# Nanobody mutations against a Streptomyces lactose phosphotransferase system repressor

The target is the lactose phosphotransferase system repressor of an unclassified Streptomyces.

Target sequence, possibly one domain of the protein: MPRAQRTPGRGLPCEERRELIAGTVRTKGRVRVADLVRELGVSRMTIHRDLQHLDARGLVRRIRSGADSVDPVGPPDPVGPVDPTASTAPAA

Starting nanobody, numbered sequentially along the chain: QVQLQESGGGLVQAGGSLRLSCAASGRTSSILAMGWFRQAPGTEREFVAAIFWRDGNTYYADSVKGRFTISIDKAKNTVYLQMNSLKPEDTAVYYCAAYSASEDTGLTTYWGQGTQVTVSS

In silico complex, binder last:
């Protein structure tokens, strides 16, 4: 597809884009802003707004470069803060 | 990787109906959503409709709401686009897209080759 045209917002609707981001986090555990910008074809600012929106609704947890899962059954973050819930002790 | 095969395009009179299909194969277990985009000559590719695998939630471009319906058959890994009340403005190549959560990159978009839909007056 030619990208020569200015294509402001001809991509996914905002609500669909946000649901896709949330689903990716749920499946993958983590997403990065750079990957979302590249794959969804929107600005970094748009992705940050999406992540802020999803975080405010408890659907993801924002991190430095993207978002993590908010999985209610286990420790929320195996990456980033080393042993992020180590205070919950070695469950294993 | 995911391969997409569209079918069901063709020529139809205004006011008519057509149903597009898109079958996904390959590593389909990580598909989050599938949908349709379209592109007419001299225009940019535009979003048409999408459906999410998990919840069945659907989204439509304003220009097709009420006329087009997207659905899935999970057993066949196939998405359908039922297009009713077709207008000449709907004439375009329709592309299937699949959004997949990959282990390495997070999100990957796969595209079909496209199927021509032509609506005559």
């Amino acid at each position: 597809m030619p990208r020569a045209q200015r294509t402001p917002g001809r991509g996914l609707p905002c609500e669909e884009r946000r649901e896709l981001i949330a689903g990716t986090v749920r499946t993958k555990g983590r997403v990065r802003v750079a990957d979302l910008v590249r794959e969804l074809g929107v600005s970094r600012m748009t992705i940050h707004r999406d992540l802020q929106h999803l975080d405010a609704r408890g659907l993801v947890r924002r991190i430095r470069s993207g978002a993590d899962s908010v999985d209610p059954v286990g420790p929320p973050d195996p990456v980033g803060p080393v042993d992020p819930t180590a205070s919950t002790a070695p469950a294993a | 990787q995911v391969q997409l095969q569209e079918s069901g395009g063709g020529l139809v009179q205004a006011g008519g109906s057509l149903r597009l299909s898109c079958a996904a194969s390959g590593r389909t277990s990580s598909i989050l959503a599938m949908g349709w985009f379209r592109q007419a000559p001299g225009t940019e590719r535009e979003f048409v409709a999408a459906i999410f695998w998990r919840d069945g939630n659907t989204y439509y471009a304003d220009s097709v709401k009420g006329r087009f319906t997207i659905s899935i058959d999970k057993a066949k890994n196939t998405v359908y686009l039922q297009m009713n009340s077709l207008k000449p403005e709907d004439t375009a190549v329709y592309y299937c897209a699949a959004y997949s959560a990959s282990e390495d990159t997070g999100l990957t978009t796969y595209w079909g080759q496209g199927t021509q839909v032509t609506v005559s007056s």

Nothing here is measured in a lab: the structures are predicted, and each mutation's effect is judged by computation.

Design 1. With serine in place of both Asp55 in the nanobody's CDR2 and Glu103 in its CDR3, predicted binding is much stronger. Asp55 holds a negative charge near the target's Glu19, whereas Ser55 hydrogen bonds to it, plausibly turning repulsion into attraction. Position 103 only grazes the target's Lys28 either way. The nanobody also shifts, its Thr109 reaching the target's Thr7 and its Tyr99 leaving the target's Leu12. Neither mutation is tested alone, and both carry forward.

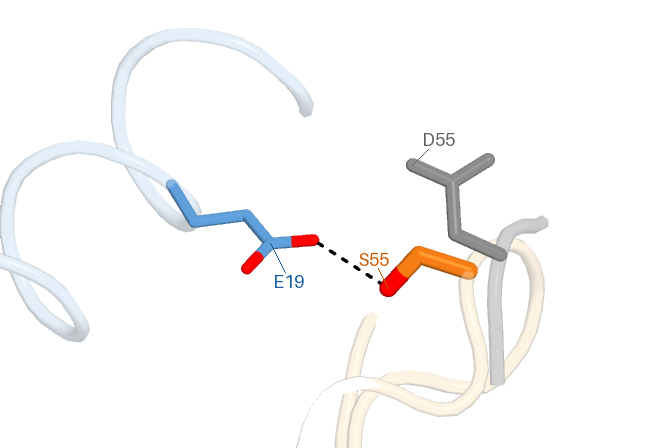
Serine in place of Asp55 near the target's Glu19, with the old side chain gray, the new one orange and target residues blue. In every panel, a dashed line is a polar contact in that particular model; the discussion ignores those that don't recur across predictions.

Design 2. Histidine in place of Tyr99, in CDR3, outperforms the best design so far in silico. Both rings rest against the target's Leu20, so the contacts do not explain the gain, though the smaller ring may fit more easily. His99 is kept.

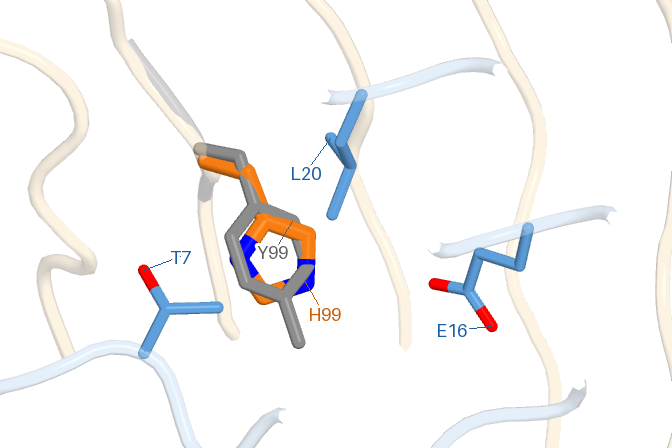
Histidine in place of Tyr99 with the target's Thr7, Glu16 and Leu20, the old binder laid onto the new pose.

Design 3. Tyrosine in place of Gly106, in CDR3, leaves computed binding about the same. The glycine skims the target's Lys28 and Glu39, while the tyrosine packs against its Asp35 and Glu39. Nanobody residues 102 and 105 gain backbone hydrogen bonds to that lysine and Thr108 meets the target's Ala4, but Ala101 loses the target's Thr27. Added contacts need not bring a net benefit, and Gly106 stays.

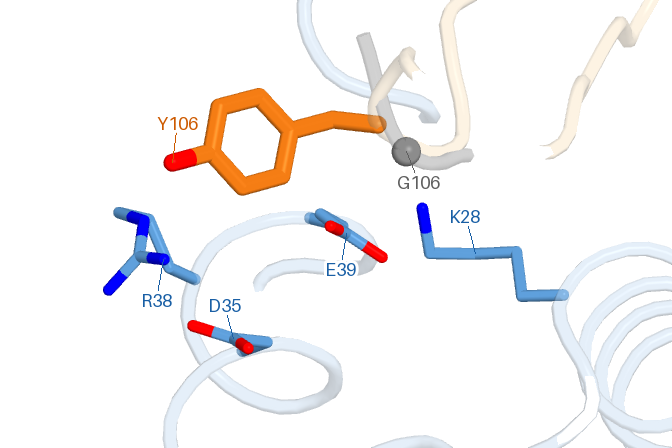
Tyrosine in place of Gly106, with the target's Lys28, Asp35, Arg38 and Glu39.

Design 4. Serine in place of Tyr59, in CDR2, sends computed binding sharply down. The tyrosine lies against the target's Glu15 and Glu16 and hydrogen bonds to its Glu19. With serine, the nanobody cannot be placed reliably. Serine keeps a hydroxyl but probably lacks the reach and the broad packing surface that the ring supplies. Tyr59 is retained.

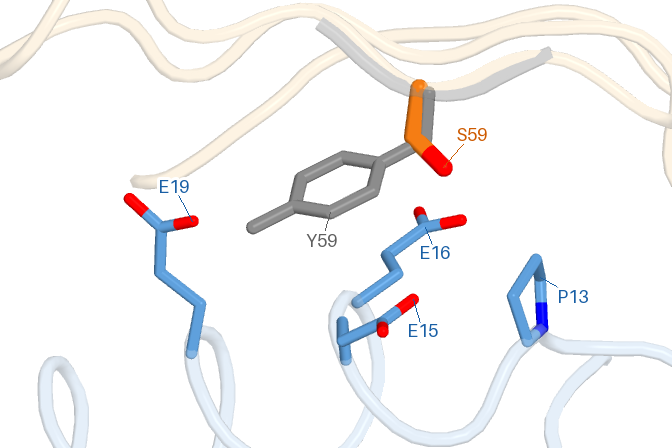
Serine in place of Tyr59, with the target's Pro13, Glu15, Glu16 and Glu19.

Design 5. Tyrosine in place of Gly106 and tryptophan in place of Thr109, both in CDR3, underperform badly in silico. Tyr106 now touches the target's Thr24, Lys28 and Val31 and hydrogen bonds to its Asp35. Trp109 keeps the backbone hydrogen bond to the target's Gln5 and packs against Arg6, Thr7 and Leu20, but lacks threonine's hydrogen bond to Thr7. The nanobody's Phe37 and Ala101 also lose the target's Leu12 and Thr24, respectively. Since Tyr106 alone is neutral, the bulky tryptophan is the likely problem, by itself or in this pairing. Neither is adopted.

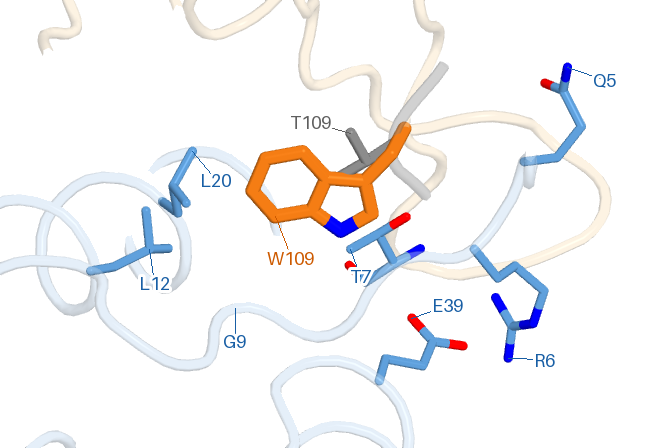
Tryptophan in place of Thr109, with target residues including Gln5, Arg6, Thr7 and Leu20.

Design 6. Valine in place of Ser55 and leucine in place of Ser103 make predicted binding much weaker. Valine has no hydroxyl to offer the target's Glu19 and makes no lasting contact. Leu103 gains packing and a backbone hydrogen bond with the target's Lys28, and the nanobody's Leu107 reaches the target's Thr24, but Thr109 lets go of the target's Gln5 and Thr7. The result fits a need for a hydrogen bond donor at 55, although either mutation could be responsible. Both serines stay.

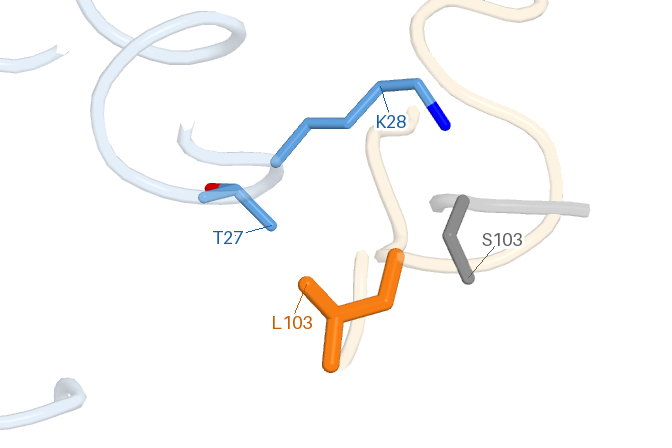
Leucine in place of Ser103, with the target's Thr27 and Lys28.

Design 7. With tyrosine in place of Ala33 in CDR1 and methionine in place of Trp53 in CDR2, computed binding falls steeply. Ala33 just brushes the target's Leu20, and Trp53 its Val79 and Gly80. The mutant has no dependable binding arrangement to inspect. A large ring at 33 might crowd the area around the target's Leu20, but the two effects cannot be separated, and both mutations are dropped.

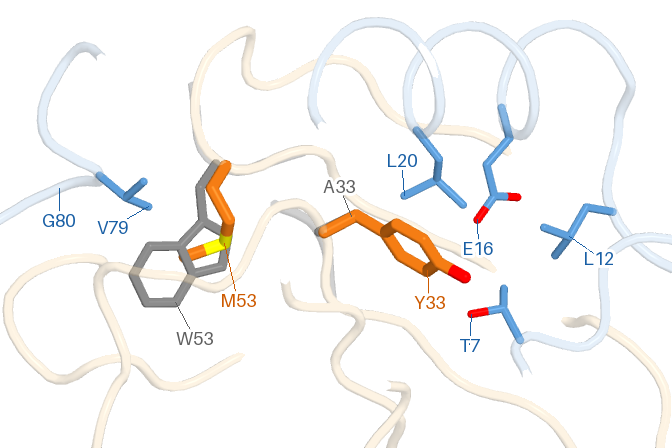
Tyrosine in place of Ala33 and methionine in place of Trp53, laid onto the earlier pose with target residues including Leu20, Val79 and Gly80.

Design 8. Methionine in place of Ile31, in CDR1, and lysine in place of Tyr59 fall far below the best design so far in silico. Ile31 has no consistent target contact to lose, and the mutant's placement is uncertain. Lysine might seem a good match for the target's Glu15, Glu16 and Glu19, but its flexible chain cannot reproduce a flat ring. That reading agrees with design 4, though Met31 may contribute. Neither is kept.

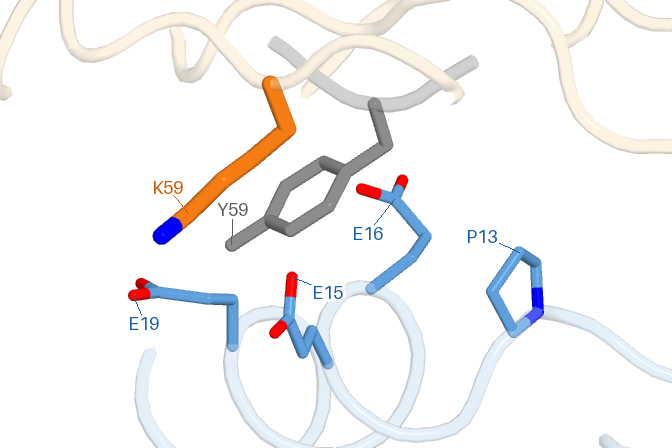
Lysine in place of Tyr59, with the target's Pro13, Glu15, Glu16 and Glu19.

Design 9. Predicted binding is far weaker with aspartate in place of Leu32, in CDR1, and proline in place of Ser103. Leucine packs against the target's Leu20 and Gly23, a nonpolar patch poorly suited to a charge, and aspartate only skims the target's Gly23 and Thr24. The nanobody shifts, and Pro103 makes a backbone hydrogen bond to the target's Lys28. As in design 6, which also alters position 103, Leu107 gains the target's Thr24 while Thr109 loses its partners. Both mutations are suspects, and both are discarded.

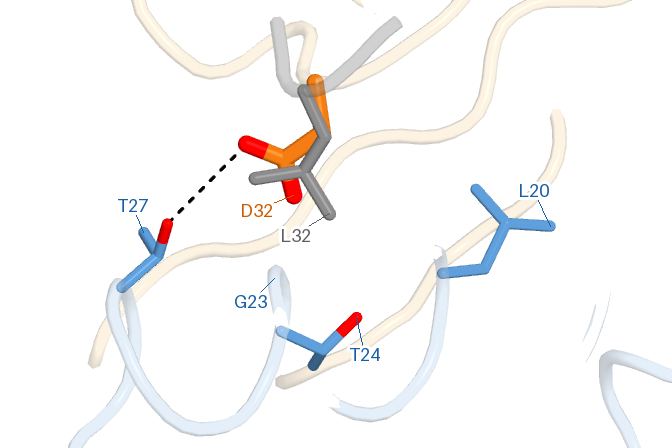
Aspartate in place of Leu32, with the target's Leu20, Gly23, Thr24 and Thr27.

Design 10. Proline in place of Leu32, on its own, greatly lowers computed binding. No trustworthy pose emerges. Proline is nonpolar, but it is shorter than leucine and restricts the backbone. Together with the aspartate result, this suggests that position 32 needs enough hydrophobic reach to cover the target's Leu20 and Gly23. Leu32 remains.

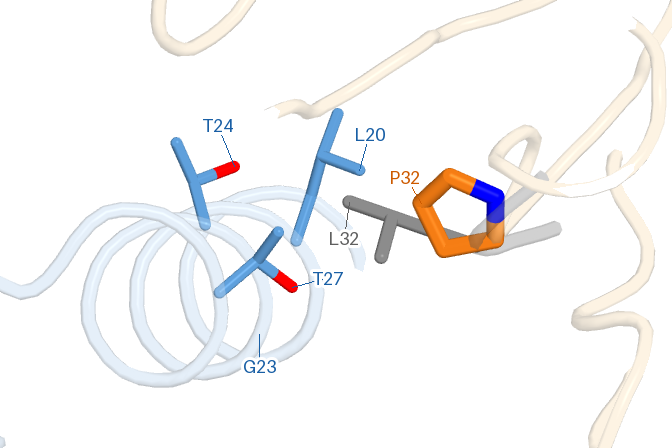
Proline in place of Leu32, with the target's Leu20, Gly23, Thr24 and Thr27.

Design 11. Glutamate in place of Arg54, in CDR2, makes little difference to predicted binding. Arg54 packs against the target's Arg26 despite their like charges, and forms a salt bridge with the target's Asp77. Glu54 finds no stable partner, and the nanobody's Tyr110 loses the target's Ala4. Removing a repulsion and an attraction together may roughly cancel out. Arg54 stays.

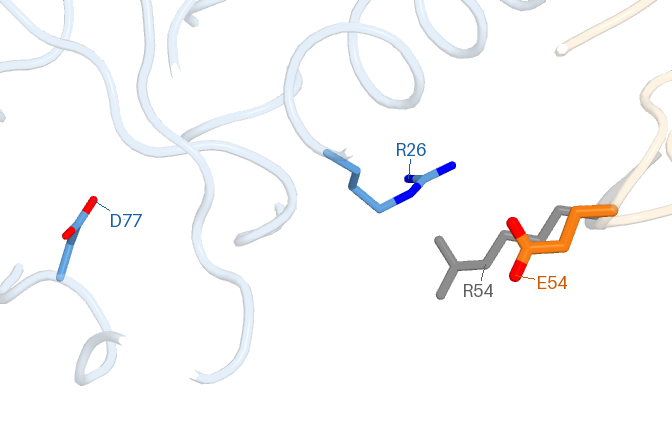
Glutamate in place of Arg54, with the target's Arg26 and Asp77.

Design 12. Arginine in place of Ala101, in CDR3, underperforms by a wide margin in silico. The alanine's methyl group sits against the target's Thr24 and Thr27, while the mutant cannot be positioned with confidence. A long side chain probably has no room against this helix, and its positive charge would lie near the target's Arg26 and Lys28. Ala101 is retained.

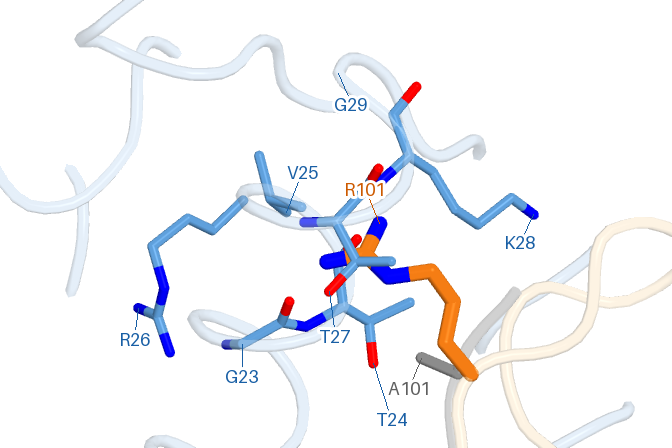
Arginine in place of Ala101, laid onto the earlier pose with target residues Gly23 through Gly29.

Design 13. With tyrosine in place of Ala101 and histidine in place of Thr109, computed binding goes down heavily. The pose is again unreliable. Rings replace two small side chains, one facing the target's Thr24 and Thr27 and the other its Gln5 and Thr7. Crowding at either site would fit designs 5 and 12, but this pair cannot show which matters more. Neither carries forward.

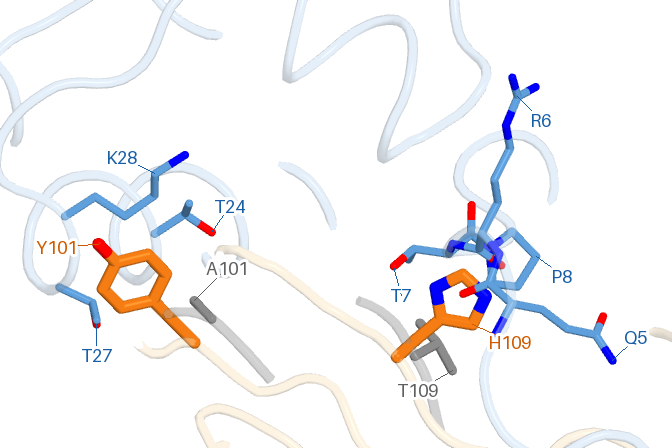
Tyrosine in place of Ala101 and histidine in place of Thr109, laid onto the earlier pose with target residues including Gln5, Thr7, Thr24 and Thr27.

Design 14. Histidine in place of Ser102, in CDR3, and serine in place of Thr109 perform on a par with the best design so far in silico. Position 102 stays in only light contact with the target's Thr27 and Lys28. Ser109 gives up threonine's hydrogen bonds to the target's Gln5 and Thr7, merely grazing Gln5 and Pro8. Those bonds therefore look dispensable here, and small size may matter more at 109. With no gain, the pair is set aside.

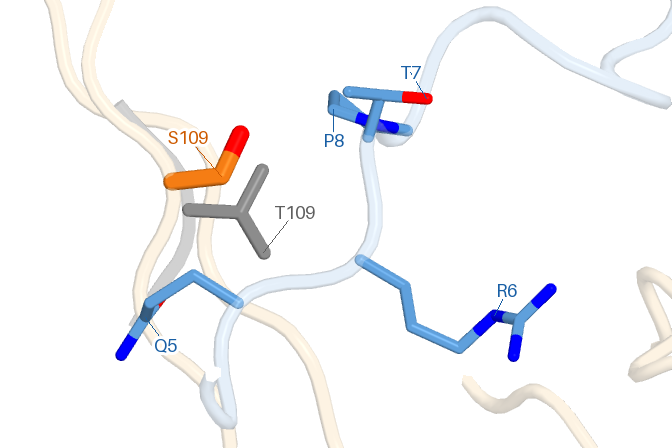
Serine in place of Thr109, with the target's Gln5, Arg6, Thr7 and Pro8.

Design 15. Asparagine in place of Leu107, in CDR3, leaves predicted binding much weaker. Leu107 packs against the target's Glu39 and Leu40 and makes a backbone hydrogen bond to that glutamate. The mutant yields no convincing complex. Asparagine is close to leucine in size but polar, so lost hydrophobic packing is the likely cause. Leu107 stays.

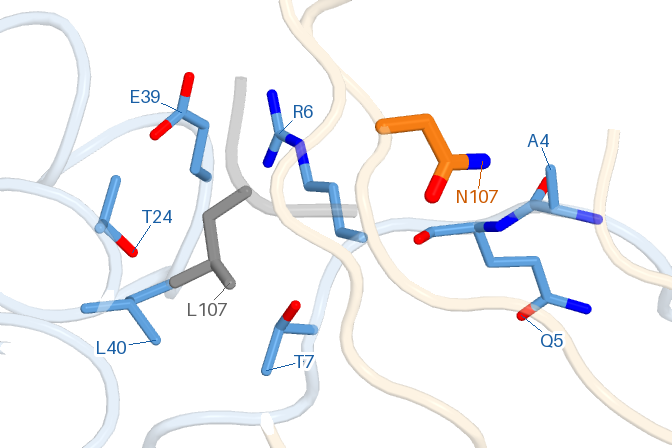
Asparagine in place of Leu107, laid onto the earlier pose with target residues including Thr24, Glu39 and Leu40.

Design 16. Computed binding drops a long way with phenylalanine in place of Tyr59 and proline in place of Leu107. The nanobody's position is once more unresolved. Phenylalanine lacks the hydroxyl that bonds to the target's Glu19, while proline loses leucine's reach toward the target's Leu40 and cannot donate a backbone hydrogen bond. Either could account for the drop, so the value of the hydroxyl alone remains unknown. Both are dropped.

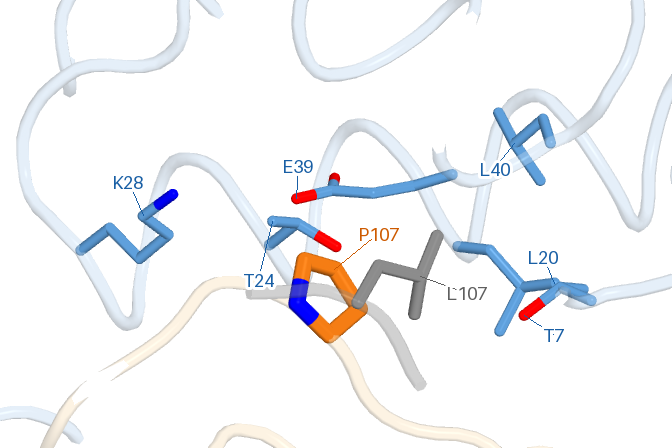
Proline in place of Leu107, laid onto the earlier pose with target residues including Leu20, Glu39 and Leu40.

Design 17. Arginine in place of Trp53 and isoleucine in place of Thr105, in CDR3, make predicted binding stronger. Trp53 only brushes the target's Val79 and Gly80, and Arg53 has no persistent contact. Position 105 lightly touches the target's Glu39 before and after. These contacts do not explain the improvement, and neither mutation can be credited separately. Both are kept.

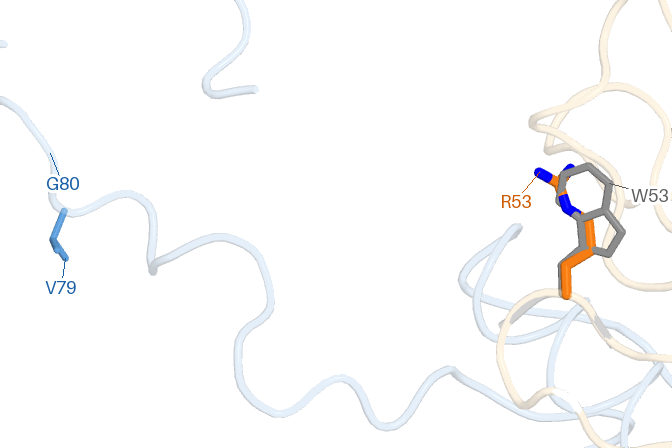
Arginine in place of Trp53, with the target's Val79 and Gly80.

Design 17 is the best overall, with a confidently modelled interface and far stronger predicted binding than the starting nanobody. It carries arginine in place of Trp53, serine in place of Asp55 and Glu103, histidine in place of Tyr99, and isoleucine in place of Thr105.

Final sequence: QVQLQESGGGLVQAGGSLRLSCAASGRTSSILAMGWFRQAPGTEREFVAAIFRRSGNTYYADSVKGRFTISIDKAKNTVYLQMNSLKPEDTAVYYCAAHSASSDIGLTTYWGQGTQVTVSS

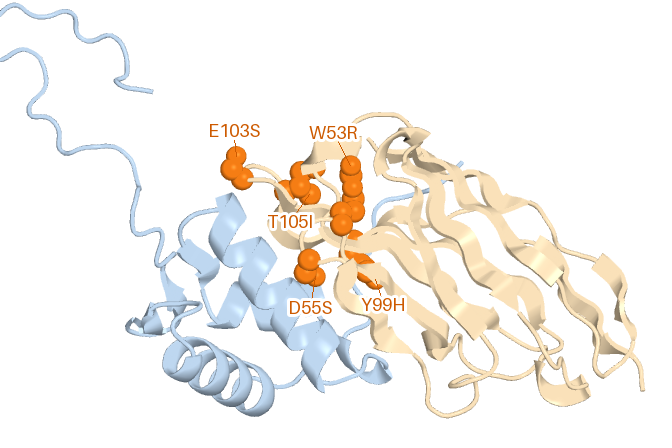
The whole final complex, with the target pale blue, the binder pale orange and the side chains that differ from the start as orange spheres.

Along the target's helix from Glu15 to Lys28, the predictions favor hydrogen bond donors and close packing. The target's Glu19 accepts hydrogen bonds from the nanobody's Ser55, Asn57 and Tyr59, and the tyrosine also covers the target's Glu15 and Glu16. The target's Leu20 is met by Leu32, Phe52 and His99, with histidine preferred to tyrosine at 99. Beside the target's Thr24 and Thr27, position 101 appears to need a small side chain such as alanine.

Elsewhere, the predictions favor hydrophobic Leu107 against the target's Glu39 and Leu40, and a small residue at 109 beside the target's Gln5 and Thr7. The nanobody's framework residues Phe37, Phe47 and Trp111, though never varied, supply aromatic packing along the target's N-terminal loop. Positions 54, 102 and 106 tolerate the mutations tried without benefiting from them.

The predictions argue against bulk at 101 or 109, polar residues or proline at 32 or 107, and replacing Tyr59. Less firmly, because the evidence comes from paired mutations, they also disfavor leucine or proline at 103, and an acidic or nonpolar side chain at 55, next to the target's Glu19.